Eighteen would be a guess: disregard

DUF1905 and an antibody Fv, substitution by substitution

The target is a bacterial DUF1905 domain-containing protein: MEWTWVGEIVEWRGPSPHHFVMTPDFVSLALREISPALTYGWGAIPVEVVLGATTFTTSLFPRGHDYAVPLKLAVRSAEGVSLGDRVHIAIRVRT

The starting antibody Fv, numbered sequentially along each chain, is: VH: QVQLQESGPGLVAPSQSLSITCTVSGFSLKKNNVNWVRQPPGKGLEWLGMILVNGKTKYNSALKSRLSISKDNSKSQVFLKMNSLHTDDTARYYCARFGNGGQDYWGQGTTVTVSS VL: DIVLTQSPASLSASVGETVTITCRASGNIIERVAWYQQKQGKSPQLLVYYASNLFDGVPSRFSGSGSGTQYSLKINSLQPDDFGSYYCQHIAGPFTFGGGTKLEIK

This is the structural model for those sequences.
Amino acid sequence: MEWTWVGEIVEWRGPSPHHFVMTPDFVSLALREISPALTYGWGAIPVEVVLGATTFTTSLFPRGHDYAVPLKLAVRSAEGVSLGDRVHIAIRVRT
Amino acid sequence: QVQLQESGPGLVAPSQSLSITCTVSGFSLKKNNVNWVRQPPGKGLEWLGMILVNGKTKYNSALKSRLSISKDNSKSQVFLKMNSLHTDDTARYYCARFGNGGQDYWGQGTTVTVSS
Amino acid sequence: DIVLTQSPASLSASVGETVTITCRASGNIIERVAWYQQKQGKSPQLLVYYASNLFDGVPSRFSGSGSGTQYSLKINSLQPDDFGSYYCQHIAGPFTFGGGTKLEIK
Repeated sequence: MEWTWVGEIVEWRGPSPHHFVMTPDFVSLALREISPALTYGWGAIPVEVVLGATTFTTSLFPRGHDYAVPLKLAVRSAEGVSLGDRVHIAIRVRT
Repeated sequence: QVQLQESGPGLVAPSQSLSITCTVSGFSLKKNNVNWVRQPPGKGLEWLGMILVNGKTKYNSALKSRLSISKDNSKSQVFLKMNSLHTDDTARYYCARFGNGGQDYWGQGTTVTVSS
Repeated sequence: DIVLTQSPASLSASVGETVTITCRASGNIIERVAWYQQKQGKSPQLLVYYASNLFDGVPSRFSGSGSGTQYSLKINSLQPDDFGSYYCQHIAGPFTFGGGTKLEIK
């Protein structure tokens, strides 16, 4: 279960000011199909992420009909990316 | 336009150090990662390392103990240093911009011969 | 570290033929593969990034595909200018190259 797309880096204005890329519709639909089978009692989907030349692990969390891919400051700093940038991103669900 | 140009010593003796400078134009080192790749005569490509936008480096694990990559953003230059040379280090050395998904622009390369 | 195994190491083909070069990874590389062409005495040139996206200016007779551990570069209707060496590369560190495929005219 792996996907790649181009997404924009956005900011979440919730209780934690974090930076994210949102999953596109085709990824969101696929993740929702596996979520009940994988995430009973869970809120998050563990993934490996590739952004530019950096590979890291994190968990996706649901946001509306989509999922948010968190981007840590260390990753953003290494790749020189910021709010509003469009980036190629890939995820692989970890089992 | 985007250009990269390598400048190196040509001939170096064994056990000495190699220093190569990559001068870039048409893009900023503050927004772009740069790789070093070498190719021994008649052989394939070997990735050496990368310097990321923030100055963090990644190295080929087999060569890590001998490699140092640095840059000067204001001069638009990336530097490769390799210590303790042996004749197996004879190769054409390239710098290349790492774009989204690969090395999209390459220098013409500079040949380094390690010989006594 | 991920090892990339290209096959074949050498390939002879005629102009107008369709050829396929493969790159197998020792682990799942999540479509993080690039393909390069290198003509004799020249620098490598990017053909395909993220497994299947053509780089700007690359003719549409080139195509990349694959997922998981198996990736391919296909050249339809081979032209004289297509002869040279082809490399795959893992592009999500380590940035390992495959061993290369030399494409020669038959």

All structures and effects described here are computed predictions, and none has been measured in the laboratory.

Our first candidate changes heavy phenylalanine 98 to valine, light asparagine 28 to glutamine, light tyrosine 49 to tryptophan and light tyrosine 50 to leucine. Predicted affinity is far lower, and we keep the starting design as the parent. In that parent, heavy Phe98 lies against target Gly52 and Ala53, light Asn28 hydrogen-bonds to target Glu2 and Arg92, and the two tyrosines meet target His88, light Tyr49 only faintly. The candidate has no reliable bound structure, so we cannot single out a cause.

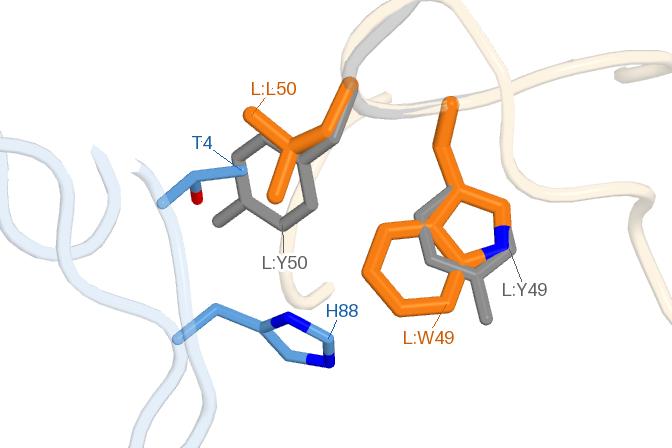
Light tyrosine 50 to leucine and tyrosine 49 to tryptophan, overlaid on the parent's pose near target Thr4 and His88, with old side chains gray, new ones orange and target residues blue. Here and below, any dashes link polar atoms that lie close in one sampled model; a bond that most other predictions lack is treated as absent in the text.

Now take heavy leucine 52 to tyrosine, heavy valine 53 to leucine, light isoleucine 29 to leucine and light alanine 92 to glycine. The modelled interface deteriorates sharply, leaving no dependable pose. The parent's heavy Leu52 and Val53 cover the target's helix end, from Ala78 to Gly80, while light Ala92 touches target Val50 and light Ile29 has no lasting contact. Crowding at the helix is one possible explanation.

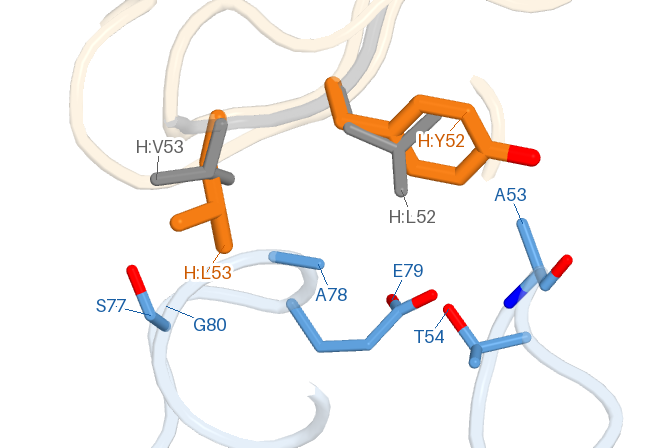
Heavy valine 53 to leucine and leucine 52 to tyrosine, superimposed on the parent's pose beside target Ser77 to Gly80.

Next comes light arginine 32 to tyrosine, in CDR-L1. Computed binding drops steeply. The arginine reaches over target Val50 and hydrogen-bonds to target Thr4. A rigid ring probably cannot follow the same path, and the model finds no convincing placement for the antibody.

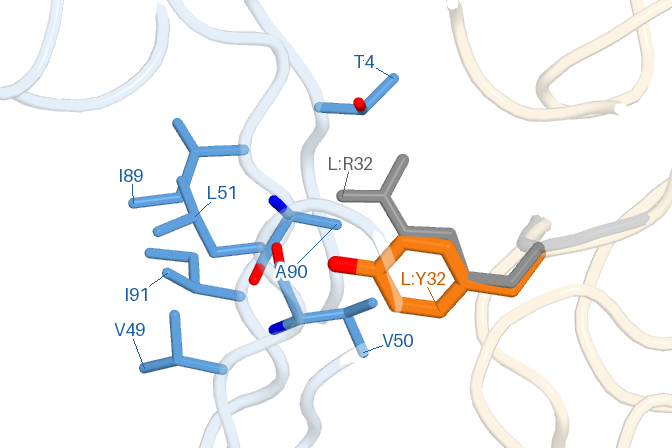
Light arginine 32 to tyrosine, placed on the parent's pose near target Thr4, Val50 and Ala90.

With heavy valine 53 to alanine, in CDR-H2, predicted affinity is essentially unchanged, and the parent stays. The backbone hydrogen bond to target Ala78 survives, as does contact with target Glu79, though contact with Gly80 goes. Elsewhere, heavy Lys31 gains a salt bridge to target Asp85, heavy Asn54 a backbone bond to Ala78, and light Tyr49 closer contact with His88, while light Arg32 lets go of Thr4. This position seems to work mainly through its backbone.

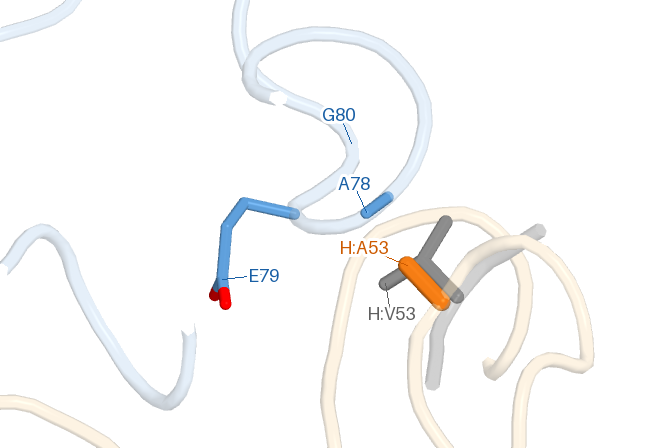
Heavy valine 53 to alanine beside target Ala78, Glu79 and Gly80.

We turn to light asparagine 28 to arginine, in CDR-L1. The modelled interaction gets stronger, and this candidate becomes the parent. The contacts do not explain why: asparagine hydrogen-bonds to target Glu2 and Arg92, whereas arginine only grazes Arg92. A positive charge may suit a spot where target Glu2 lies close to the antibody's own light Glu31.

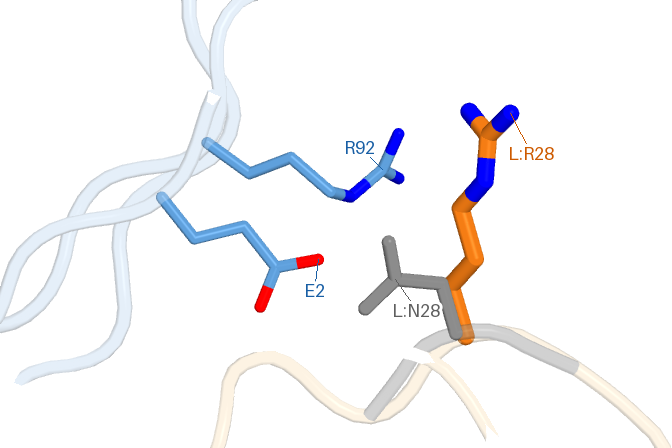
Light asparagine 28 to arginine near target Glu2 and Arg92.

Heavy lysine 58 to valine, in CDR-H2, is computed to be strongly unfavorable. The lysine donates a hydrogen bond to the backbone of target Ala53, in an exposed loop. Valine has neither the reach nor a donor in its side chain, which plausibly explains why no reliable pose remains.

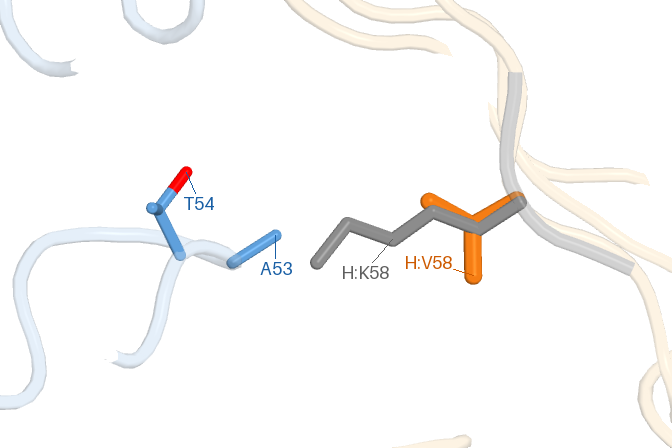
Heavy lysine 58 to valine near target Ala53 and Thr54.

For heavy leucine 52 to methionine, again in CDR-H2, computed binding goes up, and we carry the substitution forward. Leucine rests on target Ala78, and methionine reaches Glu79 as well. Its unbranched, flexible chain may follow the helix surface better. Light Arg28 also gains a backbone hydrogen bond with target Arg92, although heavy Asn33 loses its bond to Glu79 and heavy Phe98 its contact with Gly52.

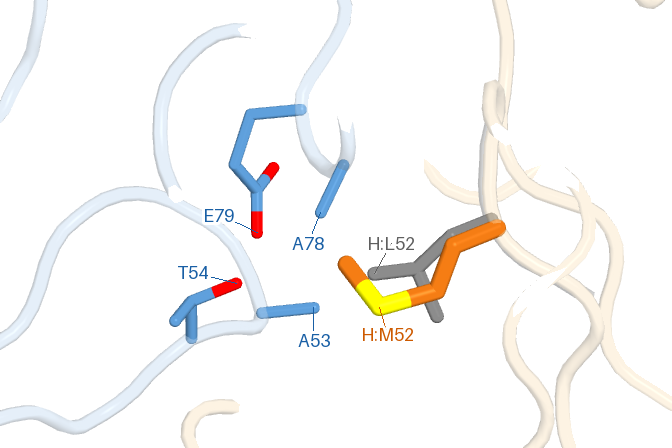
Heavy leucine 52 to methionine among target Ala53, Thr54, Ala78 and Glu79.

Here is light arginine 32 to glutamine. The modelled interaction gets much weaker, with no trustworthy pose. Glutamine can form hydrogen bonds, but it is shorter and uncharged, so polarity alone apparently cannot replace arginine across target Val50 and Thr4.

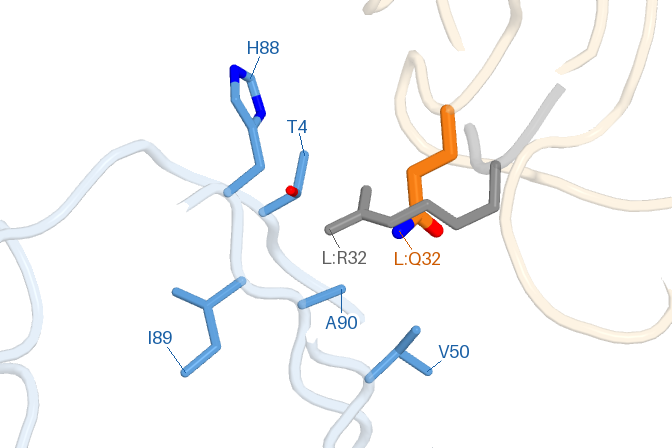
Light arginine 32 to glutamine near target Thr4, Val50 and His88.

In CDR-L3, we look at light isoleucine 91 to phenylalanine. Predicted affinity falls a long way. Isoleucine just brushes target Gly52, and the ring adds only a faint touch on Ala53. Meanwhile, light Ile30 loses target Ala90 and Arg92, and light Arg28 loses its backbone bond to Arg92. The extra bulk may be prying CDR-L1 off the target's strand.

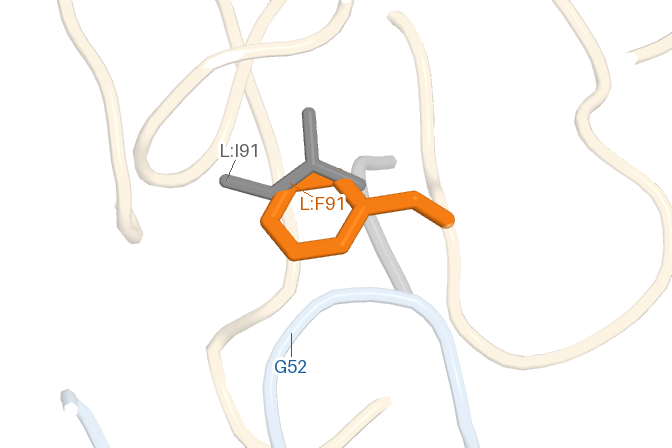
Light isoleucine 91 to phenylalanine near target Gly52.

This candidate combines heavy asparagine 33 to tyrosine, heavy asparagine 54 to serine, heavy phenylalanine 98 to tryptophan and light tyrosine 50 to phenylalanine. Together they are computed to be highly unfavorable, and the pose becomes uncertain. In the parent, heavy Asn33 sits loosely between target Ala53 and the helix, with heavy Phe98 also on Ala53. Heavy Asn54 hydrogen-bonds to target Ser77, and light Tyr50 meets His88. Larger rings may overfill the space around Ala53, but the other substitutions could matter too.

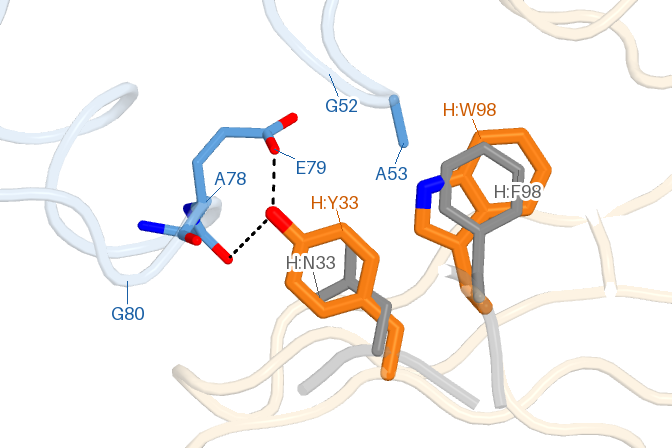
Heavy asparagine 33 to tyrosine and phenylalanine 98 to tryptophan near target Gly52, Ala53 and Glu79.

Consider heavy asparagine 33 to tyrosine with heavy valine 53 to leucine, light tyrosine 50 to valine and light isoleucine 91 to leucine. Computed binding goes far down, without a credible bound structure. The heavy substitutions add bulk beside target Ala78 and Glu79, while the light ones remove the ring on His88 and reshape the residue near Gly52. We cannot separate their effects.

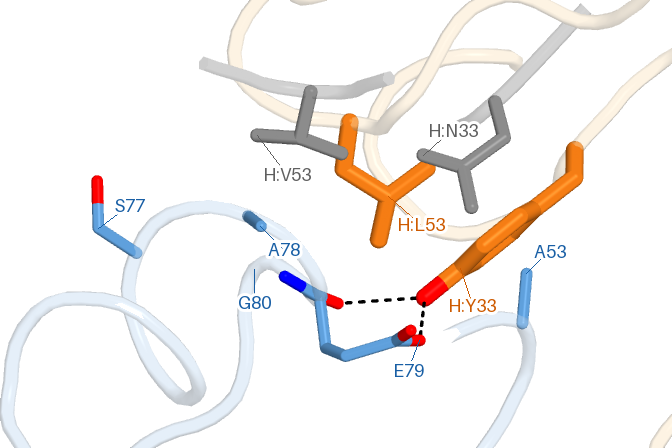
Heavy valine 53 to leucine and asparagine 33 to tyrosine beside target Ala53, Ala78 and Glu79.

With light arginine 32 to leucine, predicted affinity is lower, though the drop is smaller than with tyrosine or glutamine. Leucine keeps the contact with target Val50 but cannot hydrogen-bond to Thr4, and heavy Asn33 regains its bond to target Glu79. The three replacements suggest that arginine supplies both a greasy stem and a far-reaching polar tip, and that leucine mimics only the stem.

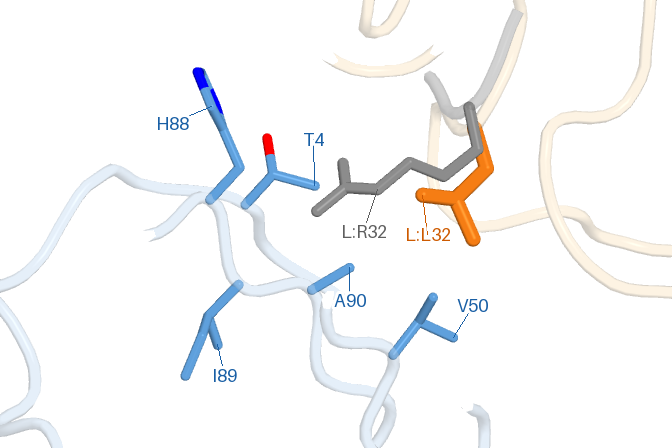
Light arginine 32 to leucine near target Thr4, Val50 and Ala90.

Now we change heavy methionine 52 to valine, heavy valine 53 to asparagine, heavy asparagine 54 to phenylalanine and light isoleucine 30 to lysine. The modelled interface deteriorates severely, and no pose is dependable. The heavy substitutions rewrite the segment holding target Ser77 to Gly80. Light Ile30 lies on target Glu2, Ala90 and Arg92, where lysine would bring a like charge near the arginine. Either region could be responsible.

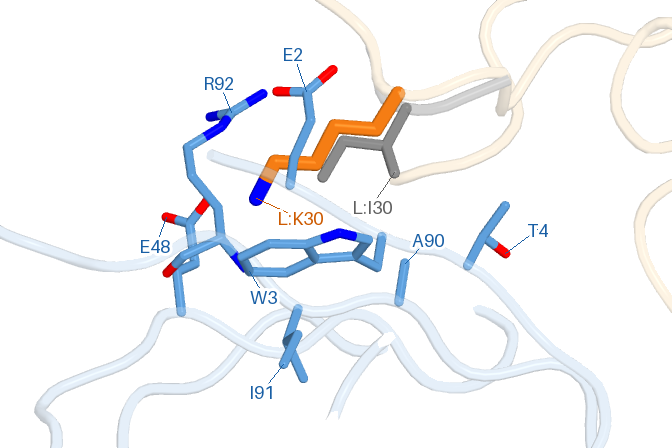
Light isoleucine 30 to lysine, overlaid on the parent's pose near target Glu2, Ala90 and Arg92.

Take heavy asparagine 33 to glycine, heavy valine 53 to alanine, heavy asparagine 100 to isoleucine and light isoleucine 30 to leucine. The modelled interface improves, and all four pass into the new parent. Light Leu30 keeps the isoleucine's contacts and adds target Val50. Heavy Gly33 gives up marginal contacts, heavy Ala53 keeps its backbone bond to target Ala78 while shedding Glu79 and Gly80, and heavy Ile100 newly grazes His88.

Around them, heavy Lys31 bonds to the backbone of target Gly80, heavy Asn54 adds a backbone bond with Ser77, and heavy Phe98 recovers Gly52. Smaller side chains may let the heavy loops settle closer. Still, the alanine was neutral alone in an earlier parent, and no single substitution can take the credit.

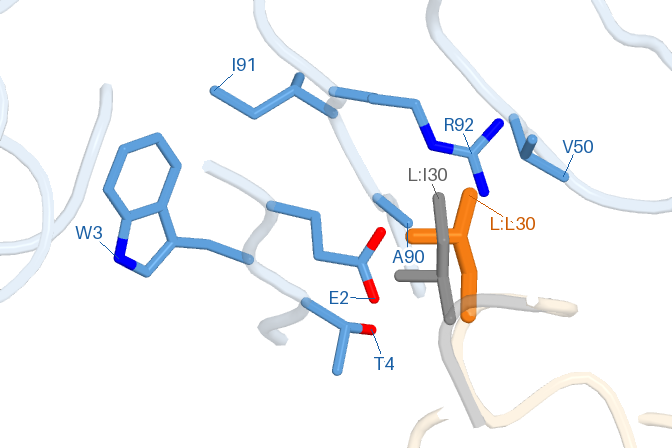
Light isoleucine 30 to leucine among target Glu2, Val50, Ala90 and Arg92.

Next are heavy asparagine 54 to threonine, light leucine 30 to phenylalanine, light tyrosine 50 to aspartate and light phenylalanine 95 to valine. Predicted affinity is much lower, and the antibody has no reliable placement. Each alters an existing contact: heavy Asn54 with target Ser77, light Leu30 with the strands around Ala90, light Tyr50 with His88, and light Phe95 with Ala53. Any of them might contribute.

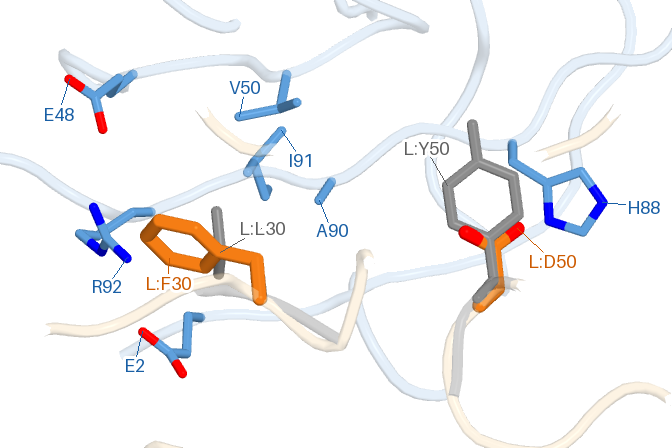
Light leucine 30 to phenylalanine and tyrosine 50 to aspartate, superimposed on the parent's pose near target Val50, His88 and Ala90.

Another candidate brings heavy lysine 58 to glycine, light tyrosine 49 to glutamate, light tyrosine 50 to leucine and light isoleucine 91 to valine. The modelled interaction weakens greatly. Heavy Gly58 loses the bond to target Ala53, and light Glu49 loses a slight touch on His88. Light Leu50 still meets His88, and light Val91 skims target Val50 and Gly52. Heavy Met52, light Arg28 and light Leu30 also lose contact with target Glu79, Glu2 and Ala90, respectively. The missing lysine is a suspect, given its earlier replacement, but is not isolated here.

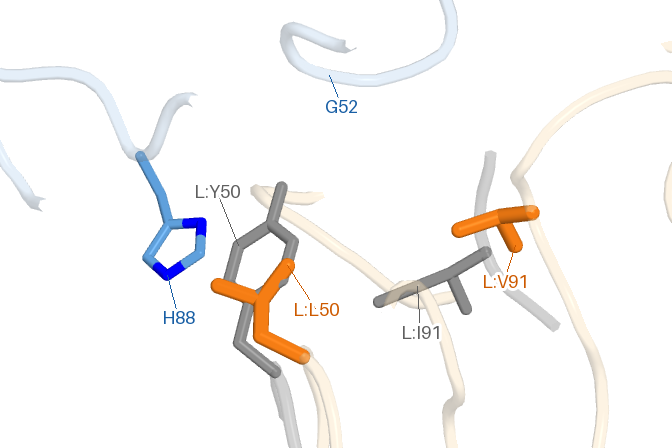
Light tyrosine 50 to leucine and isoleucine 91 to valine near target Gly52 and His88.

On its own, light tyrosine 50 to serine, in CDR-L2, sends computed binding sharply down. Yet serine still touches target His88 and even hydrogen-bonds to it. Heavy Lys31 gains a salt bridge to target Asp85, and heavy Ile100 settles on Val6 and His88. Against that, heavy Asn54 loses its side-chain bond to Ser77 and light Arg32 its bond to Thr4. The ring may help position the whole interface, something new local contacts do not make up for.

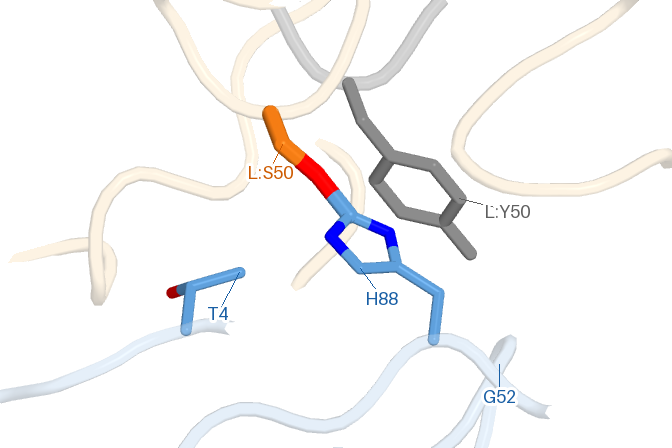
Light tyrosine 50 to serine near target Thr4, Gly52 and His88.

Light tyrosine 50 to phenylalanine is computed to be unfavorable, though less so than serine. The ring stays on target His88, but light Arg32 loses a hydrogen bond to that residue's backbone. We can infer that the ring does much of the work and that its hydroxyl may help organize the neighboring polar contacts.

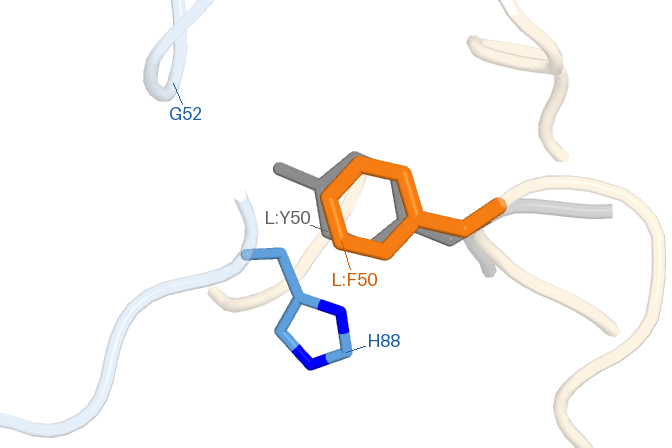
Light tyrosine 50 to phenylalanine near target Gly52 and His88.

The best design is therefore our standing parent, with heavy Gly33, Met52, Ala53 and Ile100 and light Arg28 and Leu30. Its predicted affinity is far higher than the starting antibody's, and its interface is modelled with confidence.

Its sequence is: VH: QVQLQESGPGLVAPSQSLSITCTVSGFSLKKNGVNWVRQPPGKGLEWLGMIMANGKTKYNSALKSRLSISKDNSKSQVFLKMNSLHTDDTARYYCARFGIGGQDYWGQGTTVTVSS VL: DIVLTQSPASLSASVGETVTITCRASGRILERVAWYQQKQGKSPQLLVYYASNLFDGVPSRFSGSGSGTQYSLKINSLQPDDFGSYYCQHIAGPFTFGGGTKLEIK

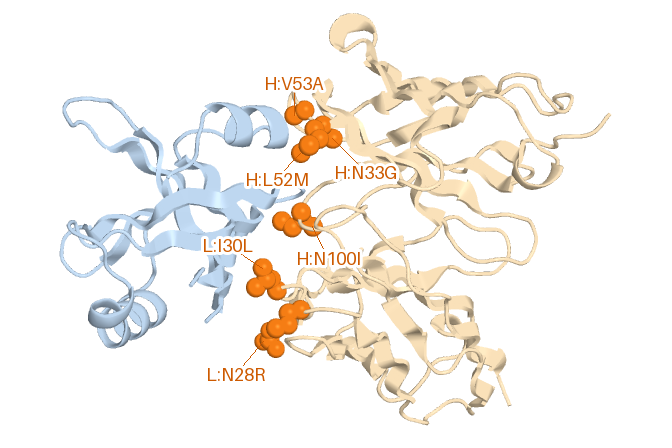
The whole final complex, with the target pale blue, the binder pale orange and side chains that differ from the start as orange spheres.

So what does this target want? Along its strands, the predictions favor arginine at light 32, lying over Val50 and bonding to Thr4 and the His88 backbone, and tyrosine at light 50 against His88. They favor arginine at light 28, which in the final model forms a salt bridge with target Glu2. The best design also has an aliphatic leucine at light 30, spanning target Glu2, Val50, Ala90 and Arg92.

At the target's Gly52 and Ala53 loop, the favored arrangement is a lysine at heavy 58 bonding to the backbone, with heavy Met50, heavy Phe98 and light Phe95 providing hydrophobic cover. At the target's helix, it is a flexible methionine at heavy 52, a small residue at heavy 53 that preserves the backbone bond to Ala78, and heavy Asn54 and Lys31 bonding to Ser77 and Gly80.

The predictions argue against replacing light Arg32 or heavy Lys58, trimming light Tyr50, or putting a bulky ring at light 91. Larger residues at heavy 33 and 53 also look unpromising, although that evidence comes only from combined substitutions.